# Minibinder mutations against a DUF86 domain-containing protein

Target sequence: MKDDRVYLQHIVECLDAIADYTSEGRDRFLADRKTQKATLRDLQELAESTQRRSSELKGRHADLPWAAITGFRNVLVHDYLGISLSRVWDITQRDLPTLRAAVVLMLAETQSRGPTG

Starting binder: PPLTPEEPREELIERAAAIVERAGSPEDMRAELHRLLDDARREDGDEVFSAEYVAKRKALVDDIIEDNDDLDDAKASMRAALDLLRPN

Backbone model:
């Protein structure tokens, strides 16, 4: 339980960093190798943080594409140079906001109100 | 007309996707994808499919299959990987 919260918070931090890196638009992203490398590094860290989630958490959120994230992570590890940057851009704009919303809900579910209520 | 690496790599990805969809087991999927990569190197040559390219893709296939215990999950992982590697 505590370990899941730490990983979920880290995932949100990665998502927010990627949103910042991509904030200047598609043309800037595709032209700027520094921004591309930062985005890919945080995408890899994000994917690794999701890979070791507890079986209980994954089961409770089976609607999330855990297997697709696994495949995505494996490409980042094994064939970094083969990645389509336009596909990366699409992922950052279309898929990551949905993932962020889901992770925020998971965080809310794992938070303790404690005895001070 | 000059052959660019993108055209034969696009064809490889489409053939890989077909293998993934029809595979009946993770072992069959691994063997067929490895054969596809070896055949592509033999057919299209080292400039398009270098030894390093093939080795990285075989390692990718192996780890996706190892990271997913379920055939359906292995297919979903492989689909996501293939989509990321598509050039368009």
């Amino acid at each position: 339980m505590k370990d899941d919260r730490v990983y979920l918070q880290h995932i949100v931090e990665c998502l927010d960093a990627i949103a910042d890196y991509t904030s200047e638009g598609r043309d800037r992203f595709l032209a700027d190798r520094k921004t591309q490398k930062a985005t890919l590094r945080d995408l890899q860290e994000l994917a690794e943080s999701t890979q070791r989630r507890s079986s209980e958490l994954k089961g409770r959120h089976a609607d999330l594409p855990w297997a697709a994230i696994t495949g995505f992570r494996n490409v980042l590890v094994h064939d970094y140079l083969g990645i389509s940057l336009s596909r990366v851009w699409d992922i950052t704009q279309r898929d990551l906001p949905t993932l962020r919303a889901a992770v925020v809900l998971m965080l809310a579910e794992t938070q303790s109100r404690g005895p001070t209520g | 007309p000059p052959l660019t690496p993108e055209e034969p790599r696009e064809e490889l990805i489409e053939r890989a996707a077909a293998i993934v969809e029809r595979a009946g087991s993770p072992e069959d999927m691994r063997a067929e994808l490895h054969r596809l990569l070896d055949d592509a190197r033999r057919e299209d040559g080292d400039e398009v499919f270098s030894a390093e390219y093939v080795a990285k893709r075989k390692a990718l296939v192996d780890d996706i299959i190892e990271d997913n215990d379920d055939l359906d999950d292995a297919k979903a992982s492989m689909r996501a990987a293939l989509d990321l590697l598509r050039p368009n």

All structures and binding effects described here are computed, not measured.

## 1. Leu85→Ser

Should Leu85→Ser make the binder worse than the starting design, our first reference? Yes, it is predicted to bind worse. Leu85, in the binder's fourth helix, rests against target Val75 and Gly82. Serine hardly reaches either, and is probably too short and polar to cover this nonpolar patch.

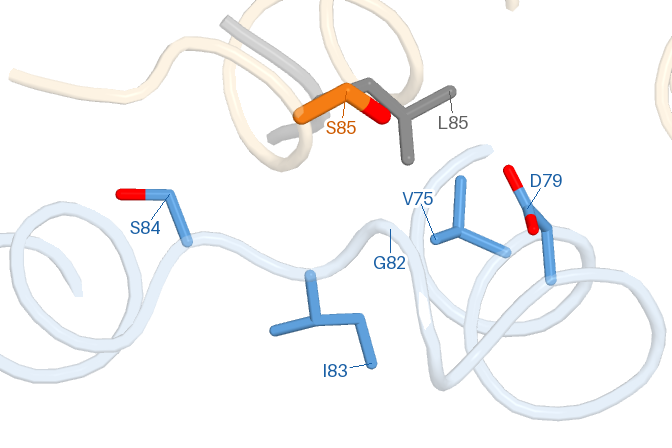
Leu85→Ser near target Val75 and Gly82, with the old side chain gray, the new one orange and target residues blue. Only one of the repeated predictions is pictured each time, with dashes for its possible hydrogen bonds; the description keeps to bonds found in a majority of the models.

## 2. Leu60→Gln and Arg86→Asn

True or false: Leu60→Gln with Arg86→Asn would outperform the reference? False, the pair is predicted to underperform. In the binder's third helix, Leu60 lies against target Asn74, Val75 and His78. Glutamine adds a backbone hydrogen bond with Asn74 but gives up Val75. In the binder's tail, Asn86 loses arginine's contact with target Arg87 and backbone hydrogen bond with target Ser84. Either mutation could be responsible.

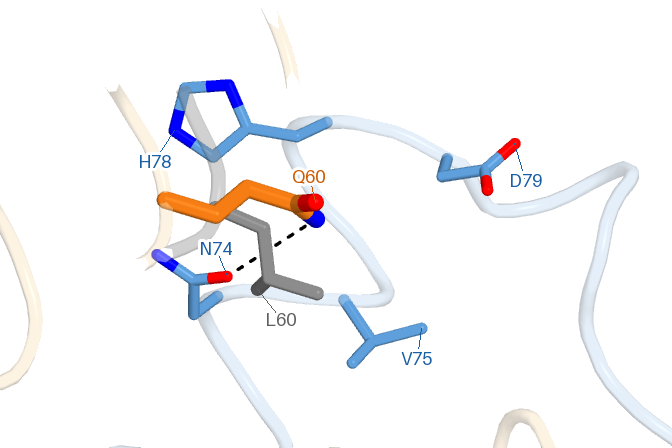
Leu60→Gln beside target Asn74, Val75 and His78.

## 3. Asp67→Asn

Does Asp67→Asn give tighter, looser or unchanged binding? Looser, by prediction. Asp67, in the third helix, touches target Thr70 and hydrogen-bonds to target Asn74, whereas asparagine only grazes them. The two side chains are similar in size, so the charged carboxylate may simply be the better hydrogen-bond acceptor.

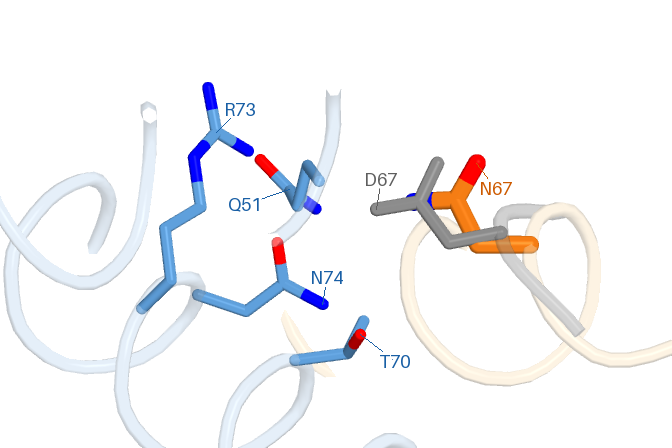
Asp67→Asn near target Thr70 and Asn74.

## 4. Leu84→Phe and Asn88→Pro

Which way does affinity move with Leu84→Phe and Asn88→Pro? Predicted affinity moves downward. Leu84, in the fourth helix, nestles among target Phe72, Val75 and Ile83. Phenylalanine keeps Phe72 and a backbone hydrogen bond to target Ser84, but trades Val75 and Ile83 for Ile91. Pro88, at the binder's tip, firms up a faint contact with target Ser86. The flat ring may suit the pocket less well, though proline could also contribute.

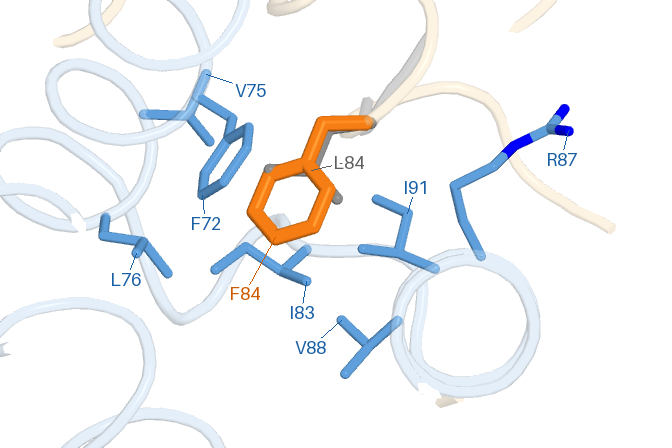
Leu84→Phe among target Phe72, Val75, Ile83 and Ile91.

## 5. Glu66→Arg

Is complex formation favoured or disfavoured by Glu66→Arg? The prediction is that it is favoured. Neither side chain at this third-helix position holds a lasting contact with the target. Elsewhere, binder Asp67 slips off target Thr70, and binder Arg86 off target Arg87. The contacts do not explain the gain. This candidate becomes the reference.

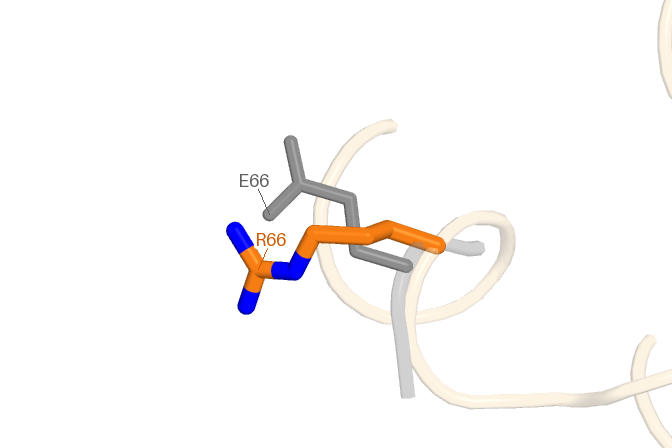
Glu66→Arg, with no target residue close enough to draw.

## 6. Leu84→Gly

Does Leu84→Gly help, hurt or make no difference? It is predicted to hurt badly. Glycine has no side chain to place among target Phe72, Val75 and Ile83, and the complex cannot be modelled reliably. An empty hydrophobic pocket is the likely cause, perhaps compounded by glycine's tendency to loosen helices.

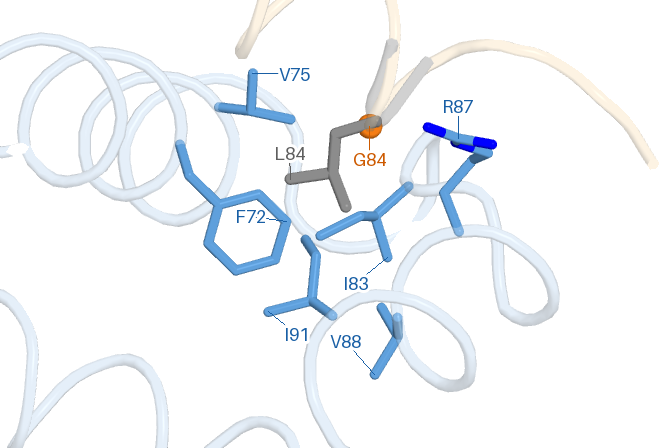
Leu84→Gly amid target Phe72, Val75 and Ile83.

## 7. Asp63→Glu and Leu84→Glu

Should Asp63→Glu with Leu84→Glu bind worse than the reference? Yes, far worse in the prediction, with no dependable binding arrangement. Asp63, in the third helix, hydrogen-bonds to target His78, and a longer acid may miss that geometry. Glu84 would bring charge into leucine's hydrophobic pocket, which is usually costly. The two effects cannot be separated.

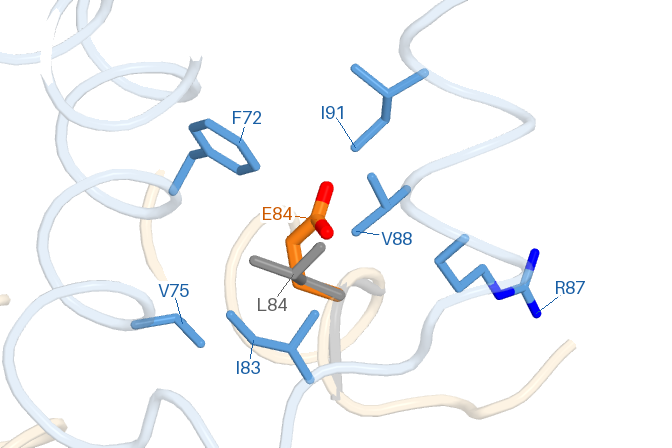
Leu84→Glu, laid onto the earlier design's pose, near target Phe72, Val75 and Ile83.

## 8. Leu60→Gln and Ser77→Glu

True or false: Leu60→Gln with Ser77→Glu would beat the reference? False, it is expected to fall far behind, and its placement is uncertain. Ser77, in the fourth helix, hydrogen-bonds to the target backbone at Ala67 and Gly71, a close approach that may leave no room for glutamate. Gln60 also makes the contact with target Val75 more polar, should it persist.

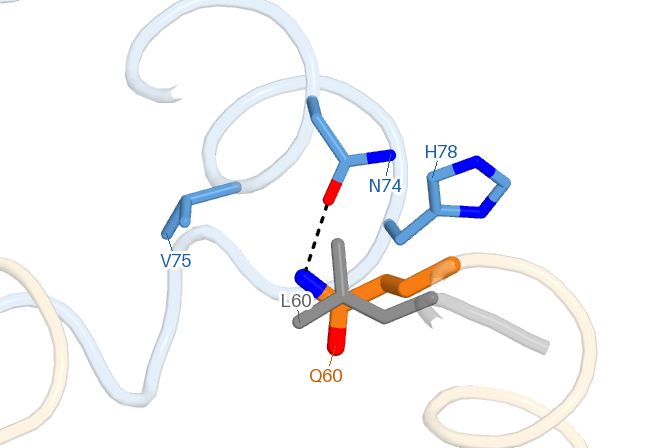
Leu60→Gln next to target Asn74, Val75 and His78.

## 9. Ala80→Arg and Leu85→Ala

Is binding tighter, looser or the same with Ala80→Arg and Leu85→Ala? Much looser, as modelled, and no convincing complex emerges. Ala80, in the fourth helix, sits against target Ala68, where arginine may be too bulky. Leu85 touches target Val75, Asp79 and Gly82, a stretch alanine is unlikely to span.

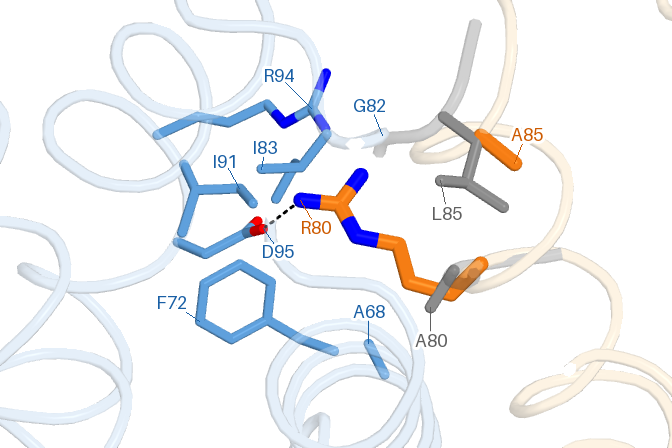
Ala80→Arg and Leu85→Ala, with target Ala68, Phe72, Gly82 and Ile83.

## 10. Ala81→Leu

In which direction does Ala81→Leu shift affinity? Sharply downward, by prediction, leaving the binding position unresolved. Ala81, in the fourth helix, only brushes target Gly71 and Val75. Light contact need not mean spare room: a larger side chain here probably pushes the helices apart.

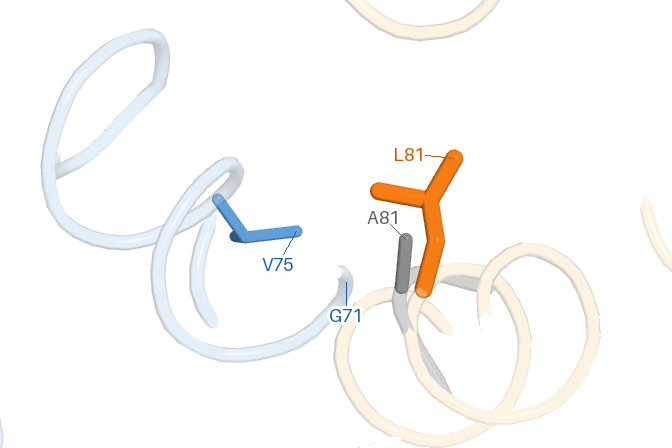
Ala81→Leu facing target Gly71 and Val75.

## 11. Ile64→Leu and Asp73→Leu

Do Ile64→Leu and Asp73→Leu favour or disfavour the complex? They are predicted to disfavour it strongly. Ile64, in the third helix, fits against target Gly71 and Asn74, while Asp73, in the fourth, meets target Ala67. Both leucines make only glancing contact, and binder Asp67 loses its hydrogen bond to target Asn74. Shape seems to matter more here than hydrophobicity.

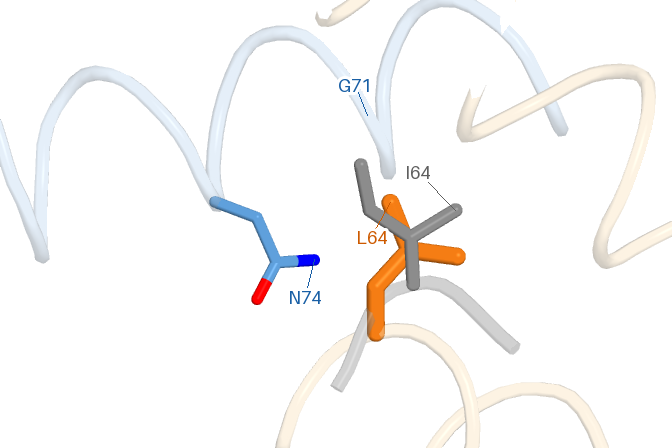
Ile64→Leu opposite target Gly71 and Asn74.

## 12. Leu60→Gln and Ser77→Ile

Is Leu60→Gln with Ser77→Ile helpful, harmful or neutral? Very harmful to predicted binding. Gln60 again exchanges target Val75 for hydrogen bonding with target Asn74. Ile77 touches target Ala67 and Thr70 but lacks serine's hydrogen bonds to the backbone. Binder Asp67, Asp73 and Ala80 all lose contacts, as though added bulk were prying the surfaces apart, although neither mutation is tested alone.

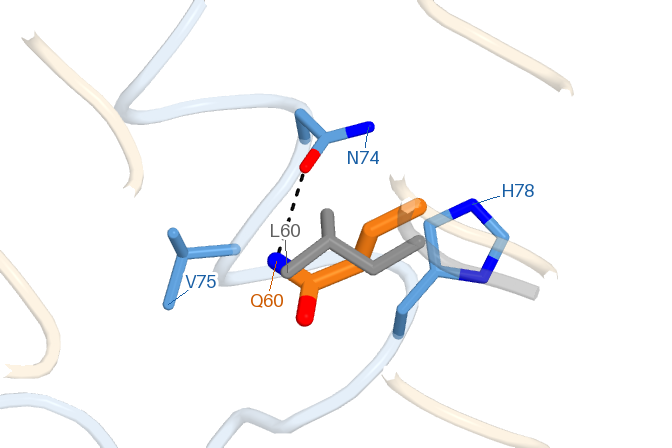
Leu60→Gln alongside target Asn74, Val75 and His78.

## 13. Lys56→Glu and Ala76→Thr

Should Lys56→Glu with Ala76→Thr bind worse than the reference? No, it is expected to bind better. Position 56, in the third helix, skims target His78 with either charge. In the fourth helix, Thr76 settles against target Ala67 and Ala68, which alanine scarcely reaches. Filling that gap is a plausible explanation, but the charge reversal may matter too. Both mutations join Arg66 in the reference.

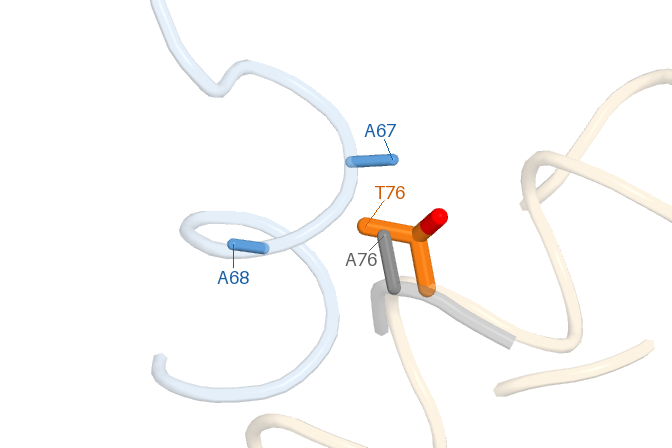
Ala76→Thr beside target Ala67 and Ala68.

## 14. Asp63→Val and Ala81→Asp

True or false: Asp63→Val with Ala81→Asp would improve on the reference? False, predicted binding is far poorer, with no trustworthy pose. Valine's side chain cannot replace the hydrogen bond from Asp63 to target His78. Asp81 would add bulk and charge beside target Gly71 and Val75, where leucine already fares badly.

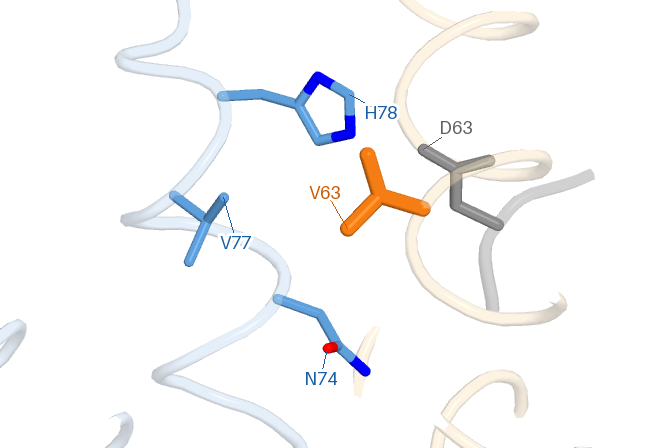
Asp63→Val near target Asn74 and His78.

## 15. Leu60→Lys and Leu84→Met

What is the verdict on Leu60→Lys with Leu84→Met: tighter, looser or the same? Far looser in the computation, which finds no reliable fit. Both leucines touch target Val75, and Leu84 also meets target Phe72 and Ile91. Lysine brings charge to this surface, while methionine stays hydrophobic but is unbranched and more flexible. Their separate costs are unknown.

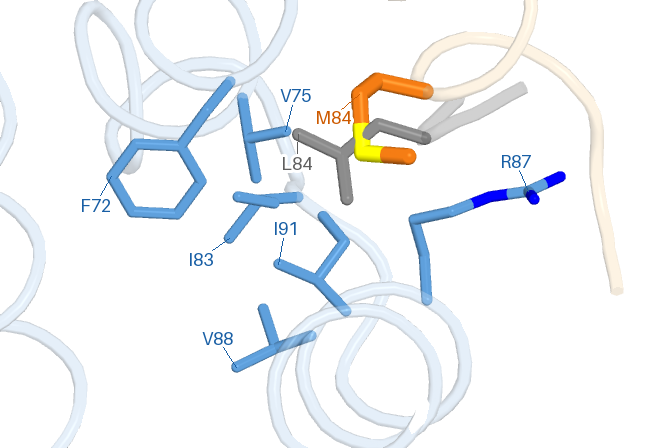
Leu84→Met among target Phe72, Val75 and Ile91.

## 16. Arg86→Met

Where does affinity go with Arg86→Met? Predicted affinity stays about where it is. Binder Arg86 leans on target Arg87 despite their like charges. Methionine keeps that contact, removes the charge pairing and gains a backbone hydrogen bond with target Ser84. Any repulsion is apparently cheap in this loop, and the reference keeps arginine.

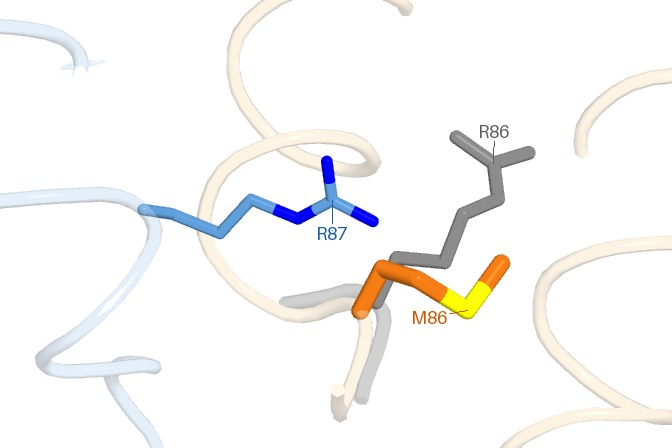
Arg86→Met next to target Arg87.

## 17. Ala59→Gln and Leu84→Lys

Is the complex favoured or disfavoured by Ala59→Gln with Leu84→Lys? Heavily disfavoured, by prediction, and the binder finds no clear seat. Ala59, in the third helix, has only marginal contact with target His78. Lys84 would carry charge toward target Phe72, Val75 and Ile91. That makes it the likelier cause, though Gln59 is not excluded.

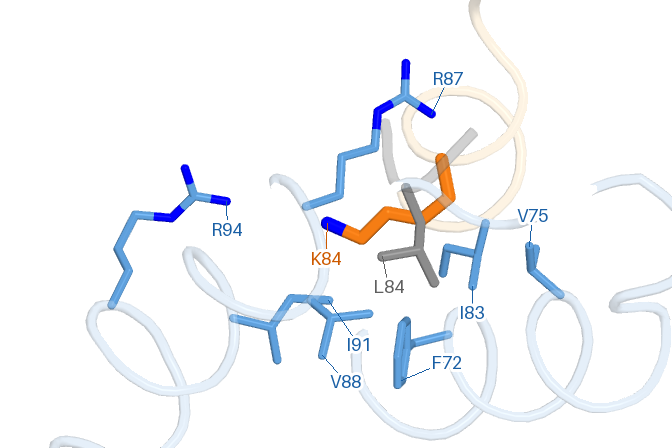
Leu84→Lys by target Phe72, Val75 and Ile91.

## 18. Asp83→Ala and Pro87→Glu

Do Asp83→Ala and Pro87→Glu help, hurt or change nothing? They hurt predicted binding. Asp83, in the fourth helix, forms a salt bridge with target Arg87, and alanine keeps only their backbone hydrogen bond. In the tail, Glu87 just grazes target Ser84, where proline has no lasting contact. The lost bridge may explain the decline, as may a floppier tail.

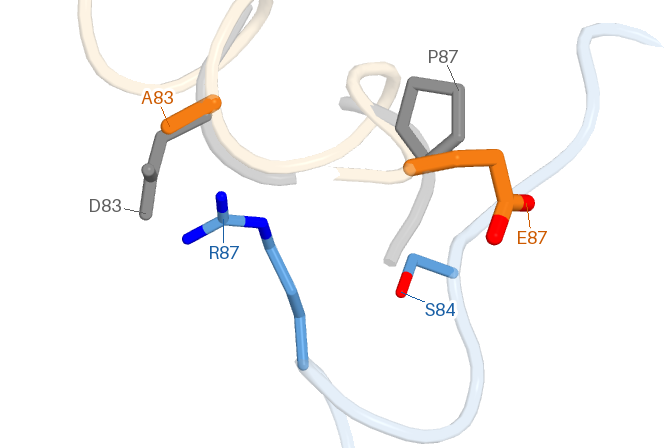
Asp83→Ala and Pro87→Glu near target Ser84 and Arg87.

## 19. Arg57→Phe and Arg86→Met

Should Arg57→Phe with Arg86→Met bind worse than the reference? No, it is predicted to bind better. In the third helix, Phe57 gives up arginine's salt bridge with target Asp79 and lies against target Leu81. Binder Tyr53 also reaches that leucine, while binder Glu52 and Glu56 meet target Tyr80. Met86 behaves as it does alone, where it is neutral, so the gain probably comes from Phe57 and this broader contact. Both mutations are kept.

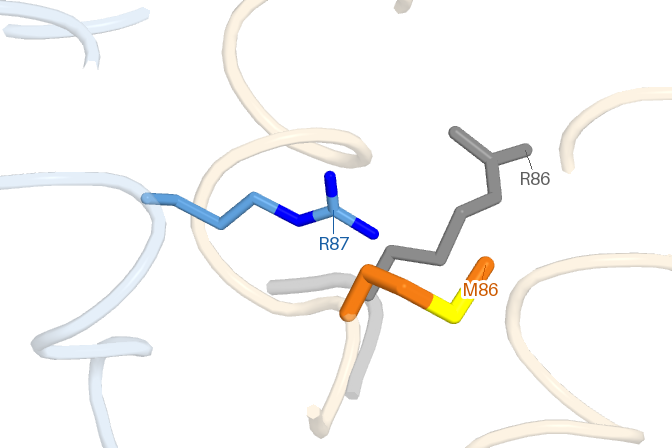
Arg86→Met alongside target Arg87.

## What this target wants from a binder

The best design carries Lys56→Glu, Arg57→Phe, Glu66→Arg, Ala76→Thr and Arg86→Met. It is predicted to bind far better than the start, with a confidently modelled interface.

Final binder: PPLTPEEPREELIERAAAIVERAGSPEDMRAELHRLLDDARREDGDEVFSAEYVAEFKALVDDIIRDNDDLDDAKTSMRAALDLLMPN

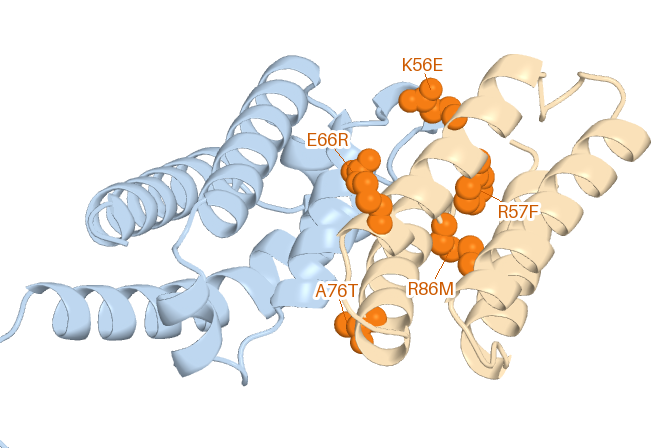
The final complex, with the target pale blue, the binder pale orange and side chains that differ from the start as orange spheres.

The predictions favour a hydrophobic centre, with binder Leu60, Leu84 and Leu85 gathered around target Val75. Leu84 also fills the pocket at target Phe72, Ile83 and Ile91, and every candidate replacing it falls behind. Binder Ile64 fits against target Gly71 and Asn74, and Phe57 extends the packing to target Leu81.

Along target Ala67, Ala68 and Gly71, they favour compact binder side chains: Thr76, Ala80, Ala81 and the hydrogen-bonding Ser77. Around the edge, they favour keeping binder Asp63, Asp67 and Asp83, paired with target His78, Asn74 and Arg87 respectively. Binder position 86 accepts arginine or methionine, and Arg66 helps for reasons the contacts do not show.

The changes to avoid, on these predictions, are polar or smaller replacements for the central leucines, extra bulk at binder positions 77, 80 and 81, and loss of those aspartates. The evidence is firmest at binder positions 67, 81, 84 and 85, where the setbacks come from single mutations.